The target is a winged helix DNA-binding domain-containing protein from Actinomycetes.

Target sequence: MGHLRPGLDGGVGDRGAAVLRGRLDEAARMSHPRHDLDPIVHTPARFSILALLAAVDRAEFRLVRDTVELSDSALSQHLTTLEKADYVTVRKTQTGRRTTTWIALTRKGRTAFTRHVEILNQIANTDPPAQRAG

Starting antibody Fv, with VH and VL each numbered sequentially: VH: QVQLQQSAAELARPGASVKMSCKASGYNFILLVIHWIKQRPGQGLEWIGYILALLDLIEYNQKFRDKTTLTADKSSSTAYMQLSSLTSEDSAVYYCARFYDWEHGTDYWGQGTLVTVSA VL: QAVVTQESALTTSPGETVTLTCRSSTGPVPDDYQVNWVQEKPDHLFTGLIGGTSVRAPGVPARFSGSLIGDKAALTITGAQTEDEAIYFCALRLQARYVFGGGTKLTVL

Every structure and every effect on binding described here comes from computation rather than experiment.

The first mutant changes VH tyrosine 50 to phenylalanine, VL arginine 93 to lysine and VL alanine 96 to threonine. VH Tyr50 grazes target Val56, VL Arg93 forms a salt bridge with target Asp57, and VL Ala96 rests on target Val56. Predicted binding is weaker, so the starting design remains the running best. VL Lys93 keeps the salt bridge, but VH Phe50 has no steady contact, VL Thr96 only brushes the target, and VH Leu52 leaves target Ala55. Looser packing may be the cost, though no single edit can be blamed.

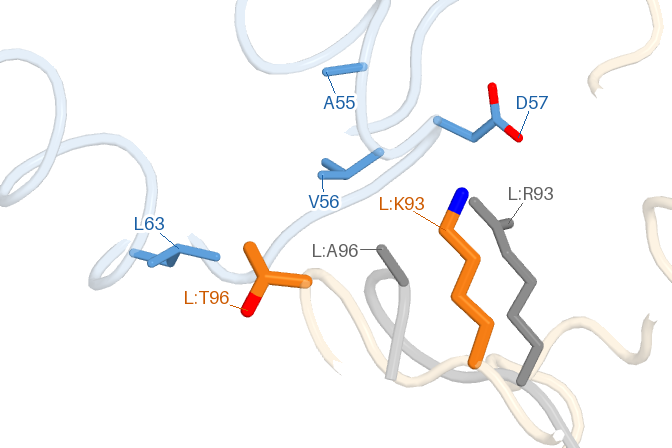
VL arginine 93 to lysine and alanine 96 to threonine near target Ala55, Val56, Asp57 and Leu63, with old side chains gray, new ones orange and target residues blue. Here and below, any dashes link polar atoms that lie close in one sampled model; the discussion ignores those that don't recur across predictions.

Next, VH leucine 31, which lies against target Val117, becomes isoleucine. The calculation disfavors the edit. VH Ile31 makes no lasting contact, perhaps because a side chain that branches closer to the backbone cannot reach the same spot.

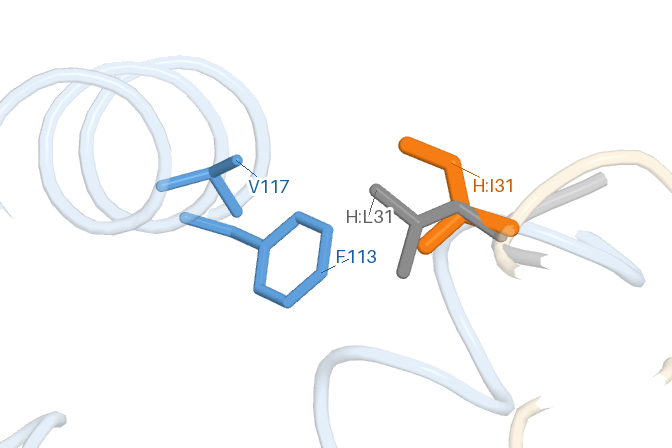
VH leucine 31 to isoleucine, with target Phe113 and Val117.

VH glycine 26 to tyrosine alters a CDR-H1 position with no steady hold on the target. This is predicted to be deleterious. The tyrosine finds no partner either, and the pose shifts. Contacts do not explain the loss, although glycine may allow a loop shape that tyrosine resists.

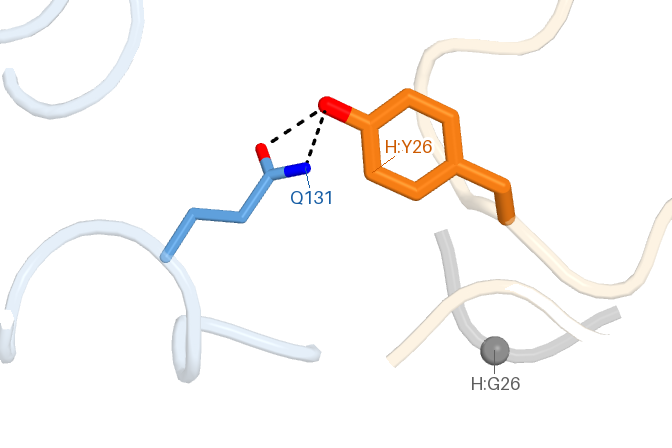
VH glycine 26 to tyrosine near target Gln131, with the old binder laid onto the new pose.

Another mutant combines VH tyrosine 27 to tryptophan, VH glutamate 59 to glutamine and VL arginine 93 to histidine. VH Tyr27 has no stable contact, VH Glu59 skims target Leu63, and VL Arg93 pairs with target Asp57. Predicted binding is about the same, and the edits are not kept. The salt bridge disappears, while VH Leu55 gains packing on target Ser48 and VL Leu94 on target Arg58. That bridge seems dispensable here, or else the new packing makes up for it.

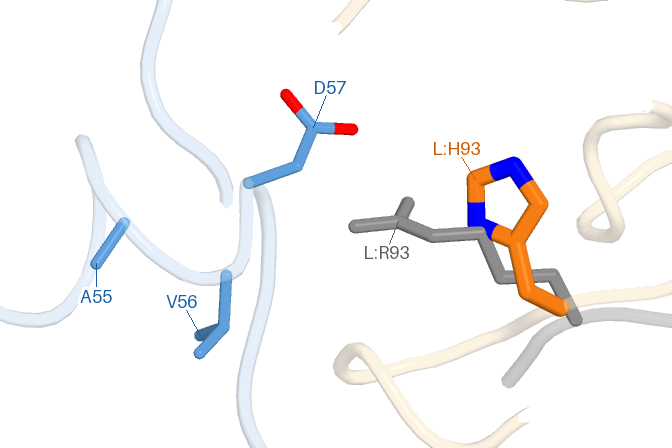
VL arginine 93 to histidine, with target Ala55, Val56 and Asp57.

VH valine 33 sits on target Ala55 and is changed to leucine. Predicted binding is stronger, and this mutant becomes the running best. VH Leu33 covers both Ala55 and Val56 of the target. Its extra carbon probably lets it bury more of the nonpolar surface at this end of the helix.

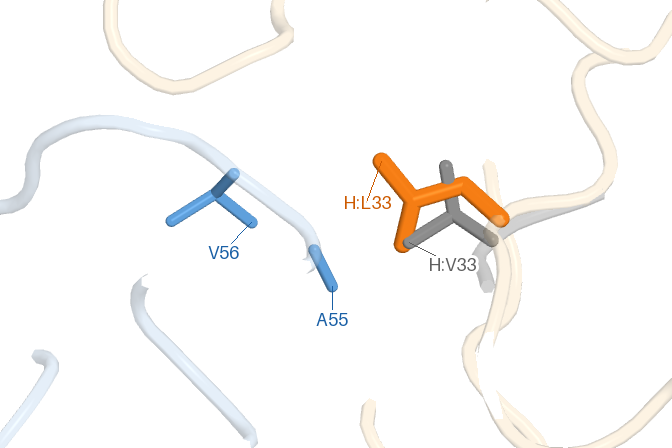
VH valine 33 to leucine beside target Ala55 and Val56.

The next edits are VH aspartate 101 to arginine, VH tryptophan 102 to proline and VL glutamine 95 to arginine. In the running best, VH Asp101 just reaches target Asp57, and VH Trp102 has no steady contact. VL Gln95 packs against target Ala59, Leu63 and Trp102 and hydrogen bonds to the backbone of target Glu60. The calculation favors the combination, and all three edits are carried forward.

In a shifted pose, VH Arg101 forms a salt bridge with target Asp57, VL Arg95 lies on target Arg58 and Trp102, and VL Asp32 pairs with target Arg58. Better charge pairing may explain the gain, even though the new arginines also approach positive charges, target Arg110 and Arg58. The credit belongs to the set.

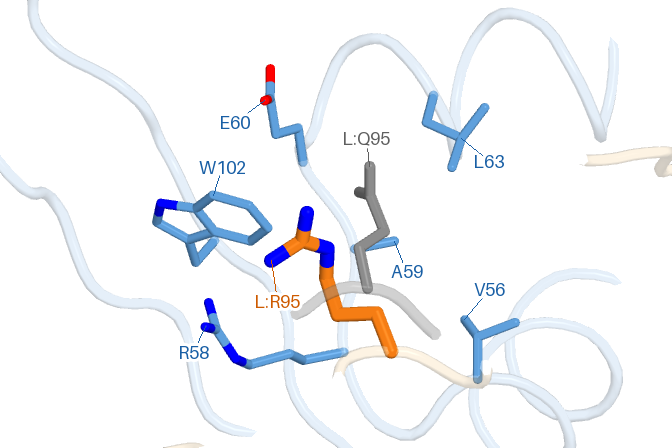
VL glutamine 95 to arginine among target Val56, Arg58, Ala59, Glu60, Leu63 and Trp102.

VL alanine 96, in contact with target Val56, now becomes leucine. Predicted binding is much weaker. The leucine still meets target Val56, but the pose moves, breaking the salt bridge from VL Asp32 to target Arg58 and a hydrogen bond from VL Arg93 to the backbone of target Ala55. Threonine here was also part of a disfavored mutant, which suggests little room for more than a methyl group.

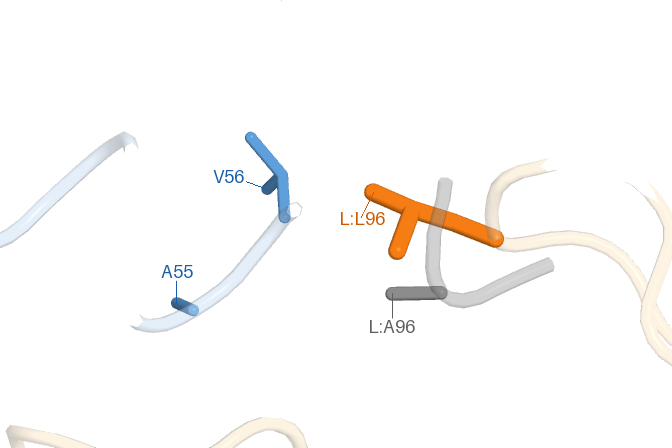
VL alanine 96 to leucine, with target Ala55 and Val56.

VH leucine 54 to isoleucine comes together with VL proline 30 to threonine and VL tyrosine 33 to aspartate. VH Leu54 lightly touches target Phe47 and Ala51, while neither VL residue has a steady contact. The set is predicted to be beneficial and gives the new running best.

VH Ile54 packs properly on target Phe47 and Ala51. As the pose adjusts, VH Leu52 gains target Leu52 and VH Leu55 gains target Ser48, although VH Arg101 loses its salt bridge. A closer fit of CDR-H2 along the helix is a plausible cause. The two new VL residues stay off the target, but an indirect contribution cannot be excluded.

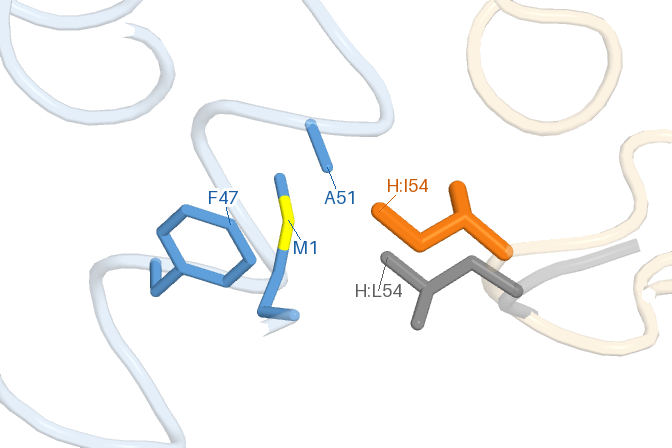
VH leucine 54 to isoleucine, with target Met1, Phe47 and Ala51.

The following mutant takes VH leucine 33 to phenylalanine, VH leucine 57 to isoleucine and VL arginine 95 to glycine. The two leucines rest on target Val56 and Thr67, respectively, and VL Arg95 now lies near target Arg62 and Arg98. The calculation strongly disfavors it. VH Phe33 contacts target Ala55 instead, VH Ile57 only grazes target Leu52, and VL Gly95 has no partner. VH Leu52, Ile54 and Leu55 all lose packing as the pose shifts. Any relief of charge repulsion seems outweighed by the disturbed nonpolar fit.

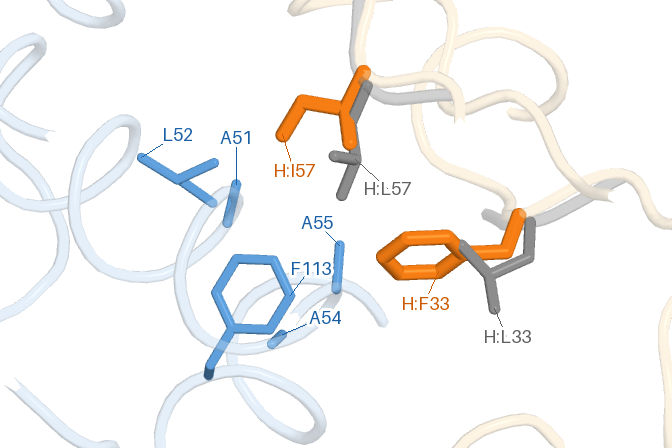
VH leucine 33 to phenylalanine and leucine 57 to isoleucine near target Ala51, Leu52, Ala54, Ala55 and Phe113, with the old binder laid onto the new pose.

Within CDR-H2, VH leucine 52 goes to isoleucine, isoleucine 54 to threonine and leucine 55 to glycine. Together the old residues cover target Phe47, Ser48, Ala51, Leu52, Ala55 and Thr67. Predicted binding is far weaker. The antibody adopts a different pose, with VH Thr54 and Gly55 off the target and VH Ile52 just brushing target Leu52. Removing so much nonpolar bulk likely deprives the loop of its anchor.

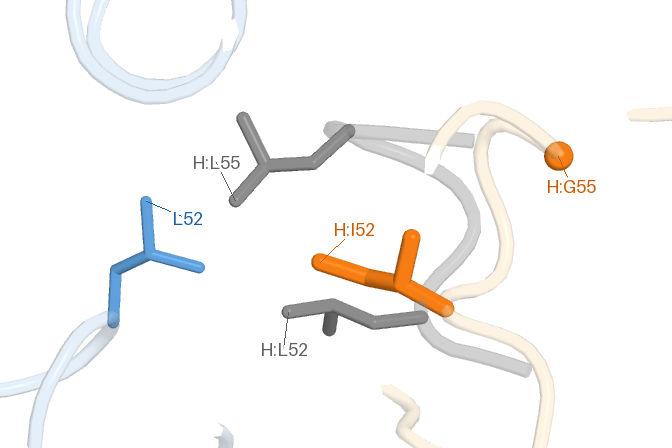
VH leucine 55 to glycine and leucine 52 to isoleucine near target Leu52, with the old binder laid onto the new pose.

VH arginine 101 to serine replaces a residue that packs on target Val56 and hydrogen bonds to the backbone of target Ala55 and Val56. The edit is predicted to be highly deleterious. VH Ser101 holds no steady contact, and a few gains elsewhere do not compensate. Arginine's long reach and hydrogen bond donors probably suit the exposed carbonyls at the helix end, so its value appears to go beyond a salt bridge.

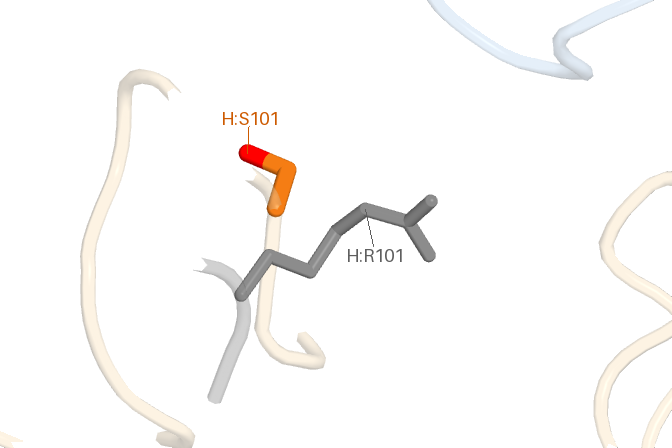
VH arginine 101 to serine, with the old binder laid onto the new pose and no target residue close enough to draw.

Next come VH leucine 52 to phenylalanine, VH glutamate 103 to tyrosine and VL aspartate 32 to serine. VH Leu52 lies on target Leu52 and Ala55, and VH Glu103 on target Asp57 and Arg110. VL Asp32 forms salt bridges with target Arg58 and Arg91, and both packs against and hydrogen bonds to target Trp102. Predicted binding is much weaker. The complex cannot be modelled with confidence, so there are no reliable new contacts to explain why.

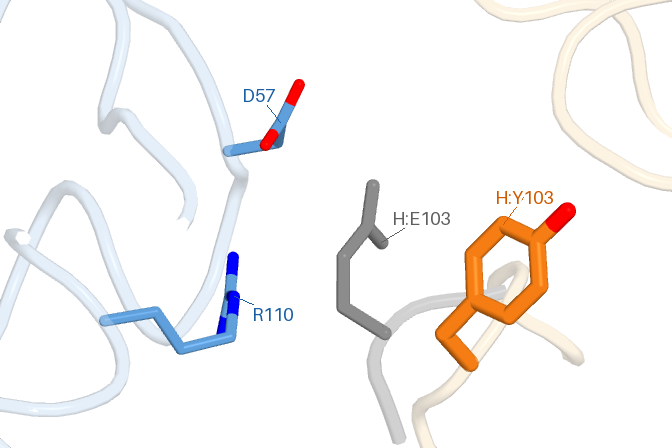
VH glutamate 103 to tyrosine near target Asp57 and Arg110, with the mutant laid onto the earlier design's pose.

VH leucine 55, nestled among target Ser48, Ala51, Leu52 and Thr67, is changed to histidine. The calculation disfavors this by a wide margin. VH His55 retains most of those neighbors and adds hydrogen bonds to the backbone of target Ser48 and Leu52. However, the pose shifts, and VH Ile54 comes away from target Phe47 and Ala51. Together with the glycine mutant, this suggests that the site needs leucine's nonpolar shape, for which hydrogen bonds are a poor substitute.

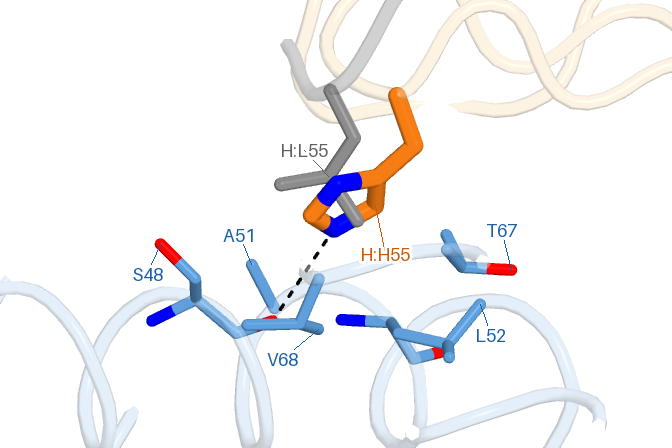
VH leucine 55 to histidine among target Ser48, Ala51, Leu52, Thr67 and Val68.

VL aspartate 32 to valine changes the residue that engages target Arg58, Arg91 and Trp102. On its own, it is predicted to be strongly deleterious. The valine has no steady contact, and VH Leu52 and Ile54 lose packing as the antibody moves. A carboxylate between two arginines probably helps fix the whole pose, a role that neither valine nor the earlier serine can fill.

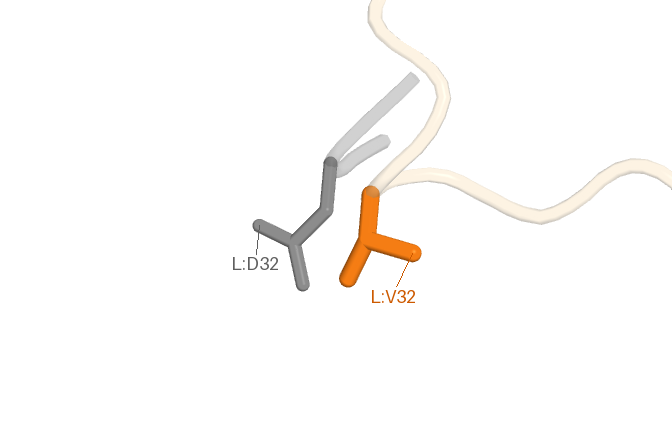
VL aspartate 32 to valine, with the old binder laid onto the new pose and no target residue near enough to show.

A further mutant carries VH leucine 57 to histidine, VH glutamate 103 to aspartate and VL arginine 93 to valine. VH Leu57 touches target Thr67, and VH Glu103 touches target Asp57 and Arg110. VL Arg93 now packs on target Val56 and hydrogen bonds to the backbone of target Arg58. Predicted binding is weaker. VH His57 adds packing on target Leu52 and Leu63 and a hydrogen bond to target Thr67, and VH Asp103 stays on target Arg110. But VL Val93 is out of contact, and VH Arg101 lets go of target Val56 in the shifted pose. The losses around that valine may outweigh the gains.

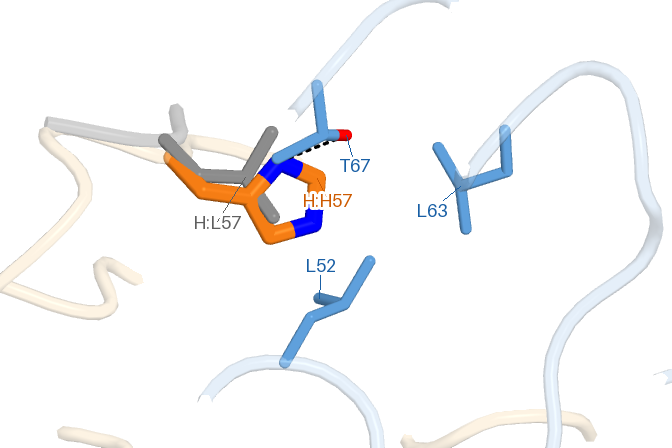
VH leucine 57 to histidine, with target Leu52, Leu63 and Thr67.

VH leucine 52 to isoleucine returns, this time with VH leucine 57 to threonine and VH glutamate 59 to leucine. The old residues contact target Leu52 and Ala55, target Thr67 and, faintly, target Leu63, respectively. The calculation heavily disfavors the mutant. VH Ile52 keeps only target Ala55, VH Thr57 stays on target Thr67, and VH Leu59 has no steady partner. VH Leu33, Ile54 and Leu55 each lose packing too. New polar contacts, including a restored salt bridge from VH Arg101 to target Asp57, apparently cannot offset the looser fit.

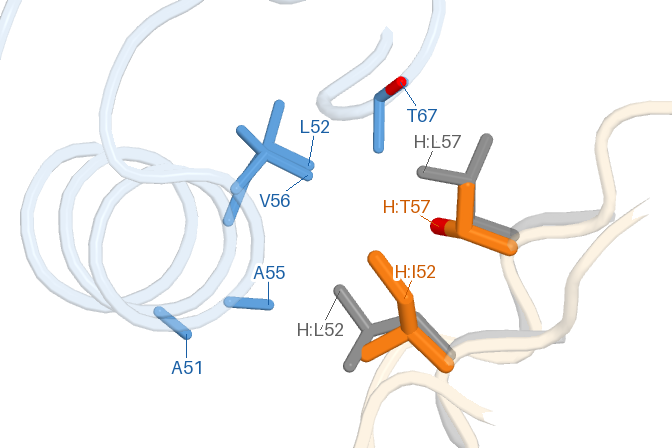
VH leucine 52 to isoleucine and leucine 57 to threonine, with target Ala51, Leu52, Ala55, Val56 and Thr67.

The best design overall keeps VH Leu33, Ile54, Arg101 and Pro102 and VL Thr30, Asp33 and Arg95. Its predicted binding is far stronger than that of the starting design, and its interface is modelled with confidence.

Final sequence: VH: QVQLQQSAAELARPGASVKMSCKASGYNFILLLIHWIKQRPGQGLEWIGYILAILDLIEYNQKFRDKTTLTADKSSSTAYMQLSSLTSEDSAVYYCARFYRPEHGTDYWGQGTLVTVSA VL: QAVVTQESALTTSPGETVTLTCRSSTGPVTDDDQVNWVQEKPDHLFTGLIGGTSVRAPGVPARFSGSLIGDKAALTITGAQTEDEAIYFCALRLRARYVFGGGTKLTVL

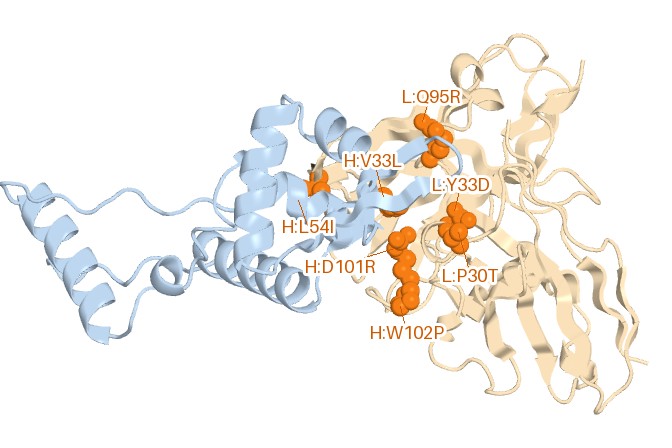
The whole final complex, with the target pale blue, the binder pale orange and side chains that differ from the start as orange spheres.

Against this target, the predictions favor close-fitting aliphatic side chains over the helical surface running from Phe47 to Val56 and across to Thr67. VH Leu33, Leu52, Ile54, Leu55 and Leu57 supply them, with single edits supporting leucine at VH 33 and 55. They also favor a long hydrogen bond donor, VH Arg101, at the backbone of target Ala55 and Val56, and a carboxylate, VL Asp32, beside target Arg58, Arg91 and Trp102. VL 96 does best small, as alanine.

The changes to avoid, by the same predictions, are shortening VH Arg101, removing the charge of VL Asp32, enlarging VL Ala96, and making the CDR-H2 patch smaller or more polar. Aromatic rings at VH 33 and 52 also fare poorly, though only in combination with other edits. Nearby like charges, as at VL Arg95 and VH Glu103, appear tolerable, while an added hydrogen bond or salt bridge does not seem to repay the loss of nonpolar packing.